# Side-chain replacements in a nanobody against a Bacteroidota 3-keto-disaccharide hydrolase domain-containing protein

The starting design was a 116-residue nanobody (VHH) modelled against a 3-keto-disaccharide hydrolase domain-containing protein from Bacteroidota. All structures and binding outcomes were computed, and none was measured.

Target sequence: MNKLILSVSLLLLAAGVQGQTRDNELTTQEQADGWQLLFNGKDLTGWKTTRGISPNEDWQIADGVLSVRPETKGHRDIISDEQYSDFDLRIDFKITKGANSGIKYFFTNYEEGGWLGPEYQIIDNQNHPDAKLGLHGNRQLSTLYDLLPVTNKVAIKVGEWNQARIVAHGSKVTHYVNGQEVLTYDRKSPEFEQARELSKFKEVKPSFGSINKGHILLQDHGDVVFFKNIKIKSL

Starting design: EVQLVESGGGLVQPGRSLTLSCAASGFTISNYDLGWYRQAPGKQRELVAAIANSRTYYADSVKGRFTISRDNAKNSIYLQMNSLRPEDTALYYCAADPDLDRLYYWGQGTQVTVSS

Computed backbone of the complex, before any changes:
Amino acid sequence: MNKLILSVSLLLLAAGVQGQTRDNELTTQEQADGWQLLFNGKDLTGWKTTRGISPNEDWQIADGVLSVRPETKGHRDIISDEQYSDFDLRIDFKITKGANSGIKYFFTNYEEGGWLGPEYQIIDNQNHPDAKLGLHGNRQLSTLYDLLPVTNKVAIKVGEWNQARIVAHGSKVTHYVNGQEVLTYDRKSPEFEQARELSKFKEVKPSFGSINKGHILLQDHGDVVFFKNIKIKSL
Amino acid sequence: EVQLVESGGGLVQPGRSLTLSCAASGFTISNYDLGWYRQAPGKQRELVAAIANSRTYYADSVKGRFTISRDNAKNSIYLQMNSLRPEDTALYYCAADPDLDRLYYWGQGTQVTVSS
Repeated sequence: MNKLILSVSLLLLAAGVQGQTRDNELTTQEQADGWQLLFNGKDLTGWKTTRGISPNEDWQIADGVLSVRPETKGHRDIISDEQYSDFDLRIDFKITKGANSGIKYFFTNYEEGGWLGPEYQIIDNQNHPDAKLGLHGNRQLSTLYDLLPVTNKVAIKVGEWNQARIVAHGSKVTHYVNGQEVLTYDRKSPEFEQARELSKFKEVKPSFGSINKGHILLQDHGDVVFFKNIKIKSL
Repeated sequence: EVQLVESGGGLVQPGRSLTLSCAASGFTISNYDLGWYRQAPGKQRELVAAIANSRTYYADSVKGRFTISRDNAKNSIYLQMNSLRPEDTALYYCAADPDLDRLYYWGQGTQVTVSS
């Protein structure tokens, strides 16, 4: 009887070790499944700014955590060197009180509109006024910023780690908070087109959201936000 | 080149009014989120009023006293400030988001001082 209990405990420990990693590391299974780290925990290798300005003035790395420095003016977003089309993207984030940031994907240069991409919003809904400016709450946490509100609200706490996840496959994109689906949209649907017409993106050419390949962007809005465990899998 | 130039600040007595103006050049304001921010000494910058699409926002401390507006023909943004209080004393900035969170354009600011 006691031998069976020990065997179960050893299996749980082995599974826990394989299913739980140190920050900024992939498990053996994740590597075999095609996951890649976008942040190595040490520096911004694989990331750049779109303006040729060093991100070090606004970004810092300490103990494997990437963050926007306190008291910055912003304007030094970082983008991945690589571009992605279909993907599963996972990012741990932590916000400070009143913070605003975001994750953009399919980030690219539009002929009319400039550098843009759909955005998974990261914001303190309670304490940041931009969360109150959206139509039907479409500028709140994890929304498709200024386009579509979430259909399932998941609250987070300031100062705690949370996981953002974005799955893009074909014309469909799904946003998650802490493993819970909060929004699924179809970039080719009438609902998306209607949202675009009511948004700040209505004059973008080609039509906003029609380009399904581009960089991953972490937004520097001048607020302190923390990131780690940034990983992506092409689908 | 994108520029935002604020004007209309000054020293006023409590209860009086001021109108701040912000002239934009190098872009057309009609397609941008537009806002007025203020920063008092030793405090963080706060959003006072904003226009996003056809919606407006006002901080609780200024609701009913301040009105944001824009004139697309003059490419200008305004803040009407009525019933001014000493706590409204701050450096006021006009801001625009021409690249949708990619770059905030800020003016140099215009000082508003409310005291006797």

Residues were numbered sequentially along each chain, without an antibody scheme. In the starting pose, binder D33 in CDR1 formed salt bridges with target R139 and K200. Binder A52, R55 and Y57 in CDR2, together with framework L47, lay along the target segment from P129 to L135. CDR3 residues L100 to Y104 spread over a surface that included target T50, H75, K200 and H221. Each variant was made from, and compared with, the best design so far, called the template.

## A to Y at position 52

When A to Y at position 52 was put into the binder, predicted affinity fell. The CDR2 alanine had rested against target L133, whereas the tyrosine variant could not be placed with confidence. The site may have lacked room for an aromatic ring, and alanine was kept.

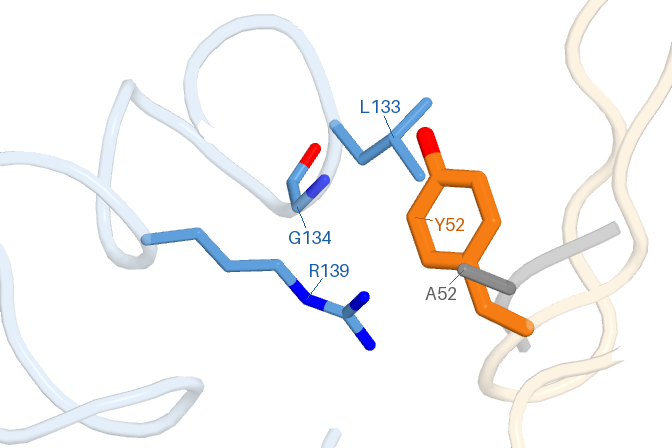
A to Y at binder position 52, with the old side chain in gray, the new one in orange and target L133, G134 and R139 in blue. Dashes in these pictures mark polar contacts in a single prediction; the text goes by what most predictions agree on, which may be fewer bonds.

## D to E at position 101

Following D to E at position 101, the complex was predicted to be about equally stable. The CDR3 aspartate had sat near the like charge of target E119, with a backbone hydrogen bond to target Q219. In a shifted pose, the longer glutamate hydrogen-bonded to target T50 and paired with target R51. However, binder L100 lost target F201 and binder R102 lost target T50, so gains and losses may have cancelled. The template was unchanged.

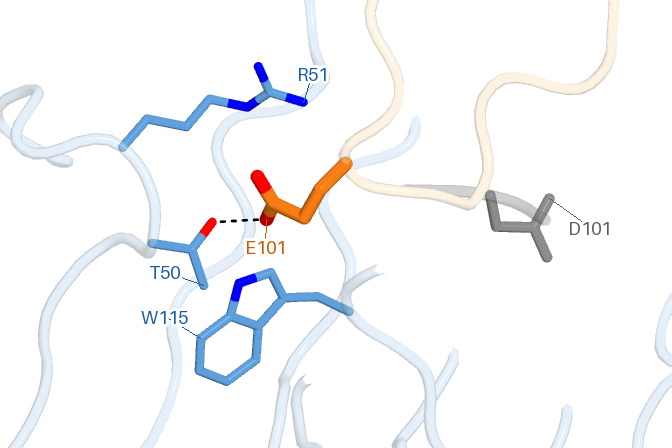
D to E at position 101 with target T50, R51 and W115, the old binder overlaid on the new pose.

## R to Q at position 55

The effect of R to Q at position 55 was to lower predicted affinity. The CDR2 arginine had hydrogen-bonded to the backbone of target L133 and lain against target G134 and L135. The shorter, neutral glutamine gave no reliable pose, leaving the cause uncertain, and was not adopted.

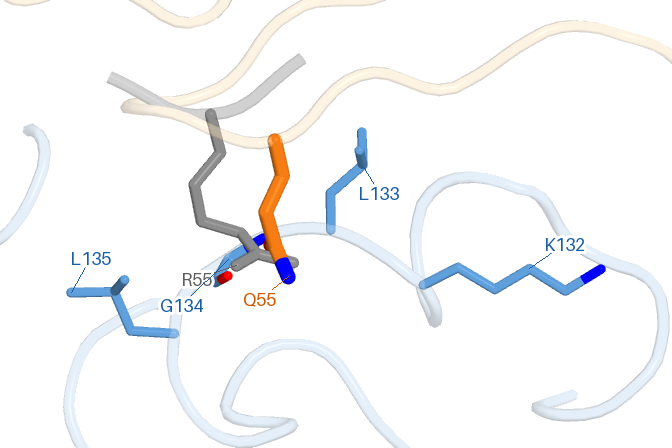
R to Q at position 55 beside target K132, L133, G134 and L135.

## R to F at position 55

Within the binder, R to F at position 55 decreased predicted affinity. Phenylalanine could in principle have suited target L133 and L135, but no dependable pose emerged to replace the arginine's contacts. Hydrophobic character alone appeared insufficient, and arginine stayed in the template.

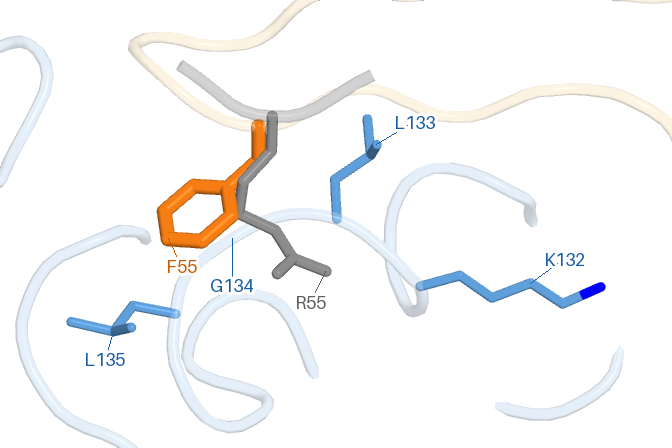
R to F at position 55 beside target K132, L133, G134 and L135.

## D to Y at position 33

D to Y at position 33 left the binder's predicted hold on the target looser than the template's. The aspartate had paired with target R139 and K200, and the variant had no well-defined pose. Lost charge, added bulk or both could have been responsible. Aspartate was retained.

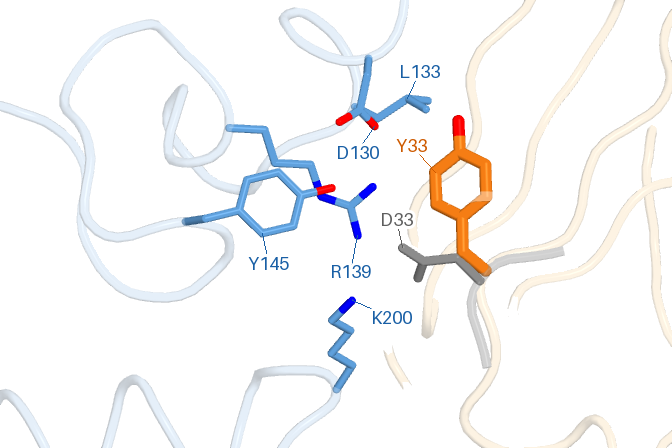
D to Y at position 33 among target D130, L133, R139, Y145 and K200.

## R to V at position 55 and Y to D at position 104

The variant with R to V at position 55 and Y to D at position 104 far outperformed the template in predicted binding. Valine gave up the arginine's hydrogen bond but set a compact hydrophobic group against target L133 and L135. In CDR3, the tyrosine had contacted target H75 and H221, whereas the aspartate only grazed H75.

The pose shifted. Binder N31 gained hydrogen bonds to target K202 and E203, and binder N53 met target S199, while binder L100 and R102 left target F201 and T50, respectively. The gain may have come from this repositioning, and neither replacement could be credited alone. Both were carried forward in the new template.

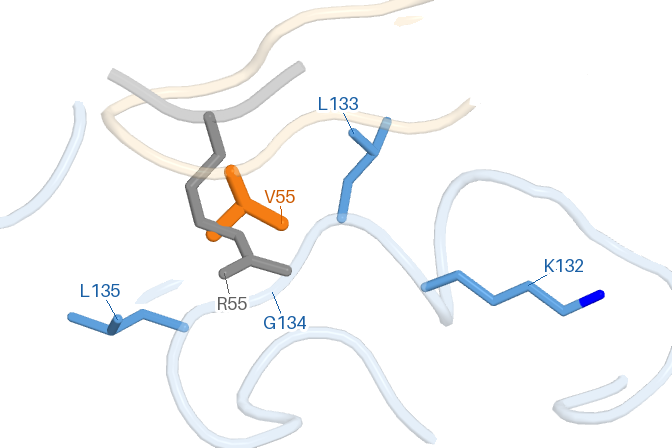
R to V at position 55 beside target K132, L133, G134 and L135.

## T to D at position 56 and R to I at position 102

When T to D at position 56 and R to I at position 102 were introduced, predicted affinity fell sharply. The CDR2 threonine had only brushed target L133, but the CDR3 arginine now lay against target H75 and formed a salt bridge with target D77. No confident placement was found. Loss of that charge pair was a plausible cause, although the replacements were not separated. Both were discarded.

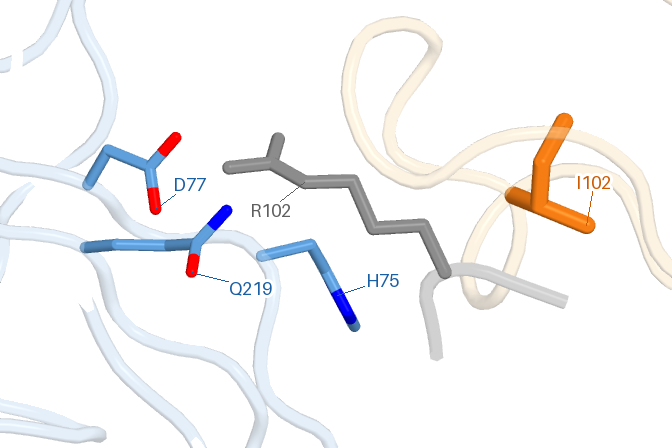
R to I at position 102 near target H75, D77 and Q219.

## D to N at position 33

Following D to N at position 33, the complex was predicted to be far less stable. Asparagine nearly matches aspartate in size but cannot form its salt bridges with target R139 and K200, and the pose became uncertain. Together with the tyrosine result, this suggested that negative charge mattered here despite the nearby target D130. Aspartate was kept.

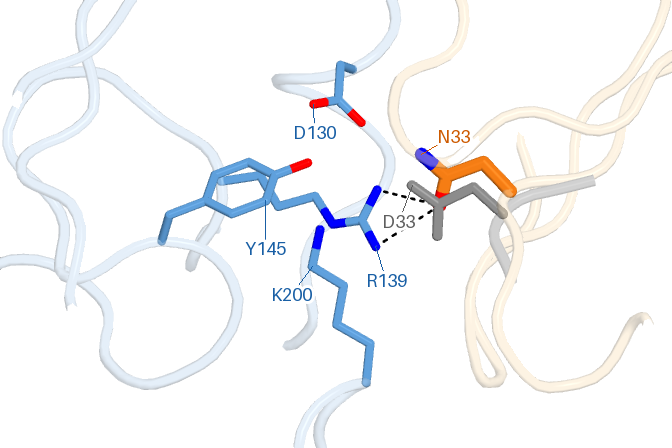
D to N at position 33 among target D130, R139, Y145 and K200.

## L to N at position 100

What L to N at position 100 did was lower predicted affinity. The CDR3 leucine had nestled against target D130 and L133, while asparagine made only glancing contact with target K200 and H221. Binder N53 also lost a hydrogen bond to target D146. A small polar group seemed a poor substitute for nonpolar packing, and the template stood.

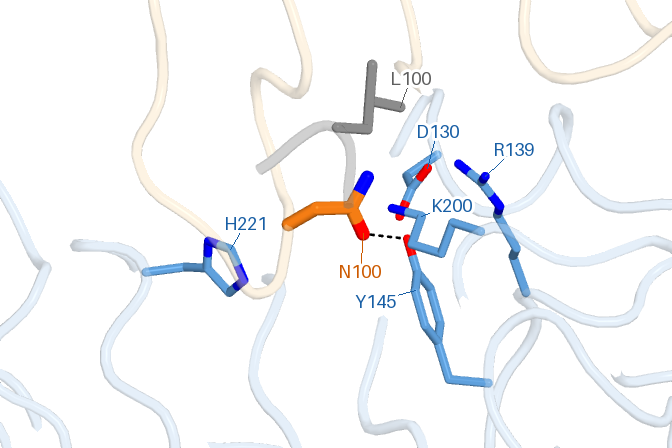
L to N at position 100 with target D130, R139, Y145, K200 and H221, the old binder overlaid on the new pose.

## S to T at position 30

Within the binder, S to T at position 30 did not appreciably alter predicted affinity. The CDR1 serine had scarcely reached target K202, and threonine made no persistent contact, consistent with a position at the rim of the interface. Serine was retained.

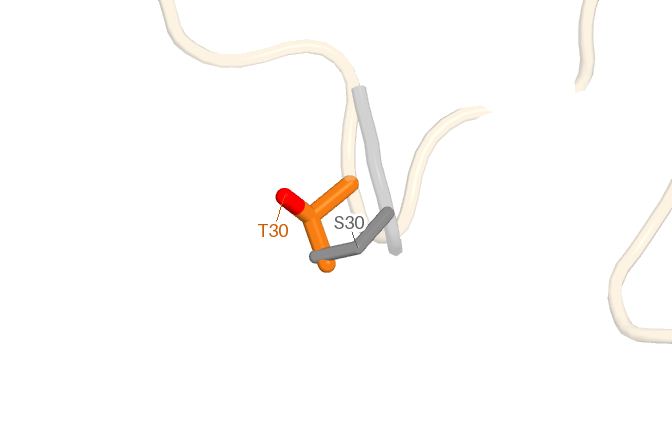
S to T at position 30, with no target residue close enough to be drawn.

## N to Y at position 31

N to Y at position 31 left the modelled hold on the target looser than the template's. The CDR1 asparagine had hydrogen-bonded to target K202 and E203. Tyrosine merely leaned on E203, and binder V55 lost contact with target L135. This charged loop apparently suited a small amide better than a ring, and asparagine was kept.

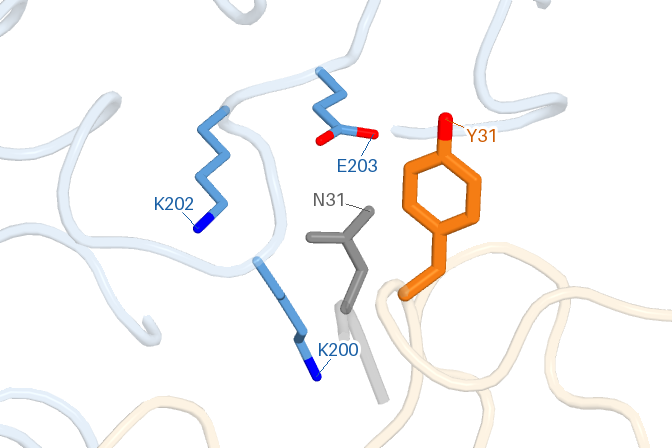
N to Y at position 31 near target K200, K202 and E203.

## D to G at position 101

The variant with D to G at position 101 outperformed the template in predicted binding. Glycine lost the aspartate's hydrogen bond to target H221 and hardly touched that residue, and binder V55 parted from target L135. In exchange, binder L100 gained a backbone hydrogen bond to target H221 and contact with target P129. Glycine's backbone freedom, which glutamate had not offered, may have let CDR3 settle more closely. This variant became the template.

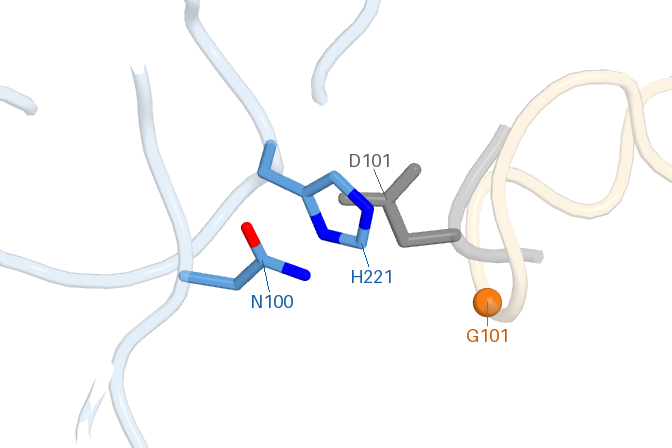
D to G at position 101 near target N100 and H221.

## A to V at position 50 and D to T at position 104

When A to V at position 50 and D to T at position 104 were put into the binder, predicted affinity fell steeply. The CDR2 alanine had abutted target L133, and the aspartate in this template had hydrogen-bonded to target H75. The variant lacked a trustworthy pose, so crowding by valine could not be distinguished from loss of the aspartate. Neither replacement was kept.

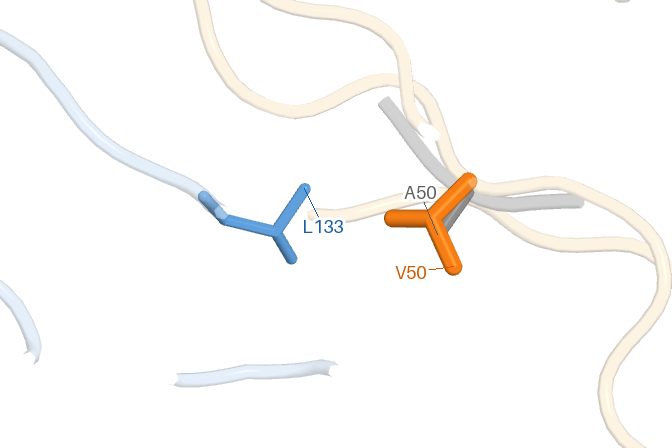
A to V at position 50 beside target L133.

## N to I at position 53 and R to T at position 102

Following N to I at position 53 and R to T at position 102, the modelled complex was far less stable. In CDR2, isoleucine lost the asparagine's hydrogen bond to target D146 and only skimmed target L198, S199 and K200. Threonine hydrogen-bonded to target H221 but lacked the arginine's bonds to target H75 and salt bridge with target D77.

The pose shifted, pairing binder D97 with target K200 but separating binder A52 from target L133 and breaking the backbone hydrogen bond from binder P98 to target K200. Lost polar contacts at either site could have explained the decline, and the template was unchanged.

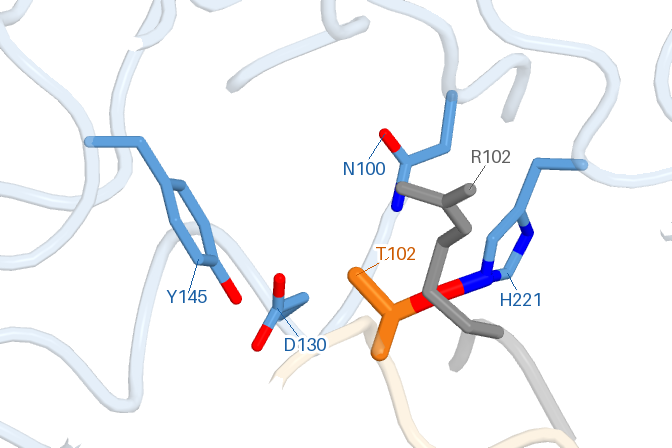
R to T at position 102 with target N100, D130, Y145 and H221, the old binder overlaid on the new pose.

## L to F at position 100

The effect of L to F at position 100 was to raise predicted affinity. Phenylalanine preserved the leucine's contacts with target P129, D130 and L133 and the backbone hydrogen bond to target H221, and it also reached target H128. Binder N53 gained a hydrogen bond to the backbone of target K200, and binder V55 regained target L135. Binder D99 left the like charge of target E119 but lost a hydrogen bond to target Q219, and binder R102 lost its backbone bond to target H75.

Given the decline with asparagine, the larger nonpolar side chain probably filled this site better. It was carried into the template.

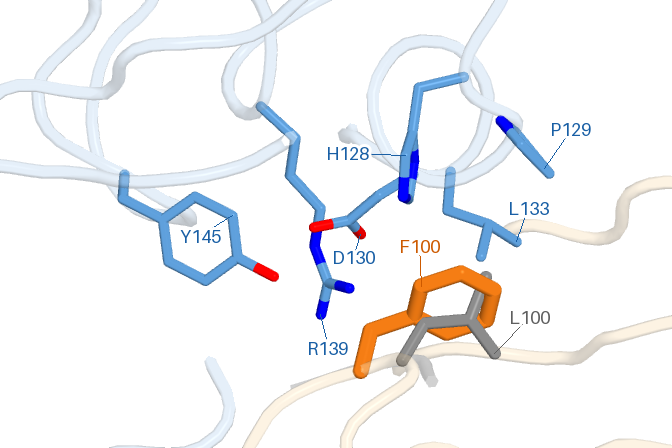
L to F at position 100 among target H128, P129, D130, L133, R139 and Y145.

## D to L at position 99

Within the binder, D to L at position 99 greatly decreased predicted affinity. The CDR3 aspartate had formed a salt bridge with target K200, whereas leucine only rested against it. Binder N53 also lost its hydrogen bond to that lysine's backbone. Nonpolar contact apparently could not replace the charge pair, and aspartate was retained.

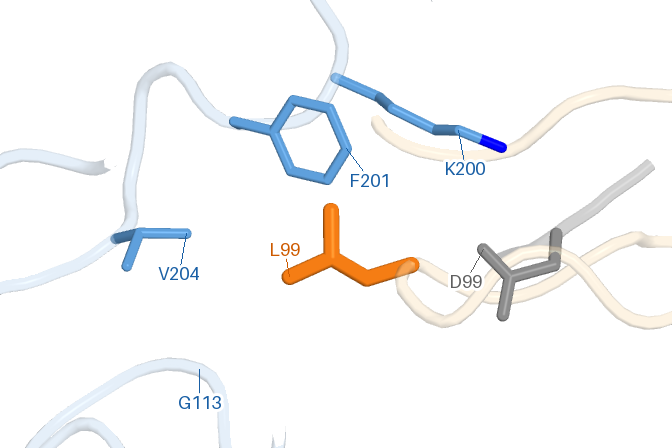
D to L at position 99 with target G113, K200, F201 and V204, the old binder overlaid on the new pose.

## The final design

The best design carried R to V at position 55, L to F at position 100, D to G at position 101 and Y to D at position 104. Its predicted binding was far better than that of the starting design, and its interface was modelled with confidence.

Final design: EVQLVESGGGLVQPGRSLTLSCAASGFTISNYDLGWYRQAPGKQRELVAAIANSVTYYADSVKGRFTISRDNAKNSIYLQMNSLRPEDTALYYCAADPDFGRLDYWGQGTQVTVSS

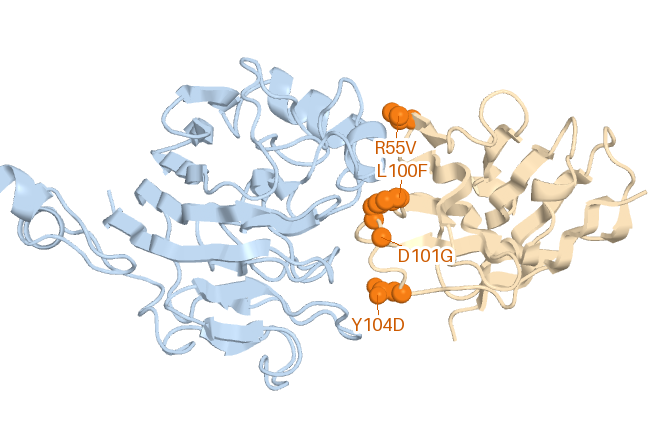
The whole final complex, with the target in pale blue, the binder in pale orange and the side chains that differ from the start as orange spheres.

## What the predictions favored

The predictions favored complementary charges: aspartate at binder position 33 facing target R139 and K200, and aspartate at position 99 also facing K200. Arginine at binder position 102, paired with target D77, appeared valuable too, although it was never replaced alone. Small hydrogen-bonding groups suited the polar loops, with binder N31 meeting target K202 and E203 and, on less direct evidence, binder N53 meeting target D146.

Along target H128 to L135, the models favored nonpolar side chains matched to the available space. Phenylalanine did best at binder position 100, next to a flexible glycine at 101. Binder L47, A50, A52, V55 and Y57 completed this surface, although the benefit of V55 was seen only together with binder D104.

The predictions argued against removing the negative charge at binder position 33 or 99, placing tyrosine at 31 or 52, using glutamine or phenylalanine at 55, or putting a small polar residue at 100. Paired replacements also suggested caution in enlarging binder A50 or giving up the polar contacts of binder N53 and R102.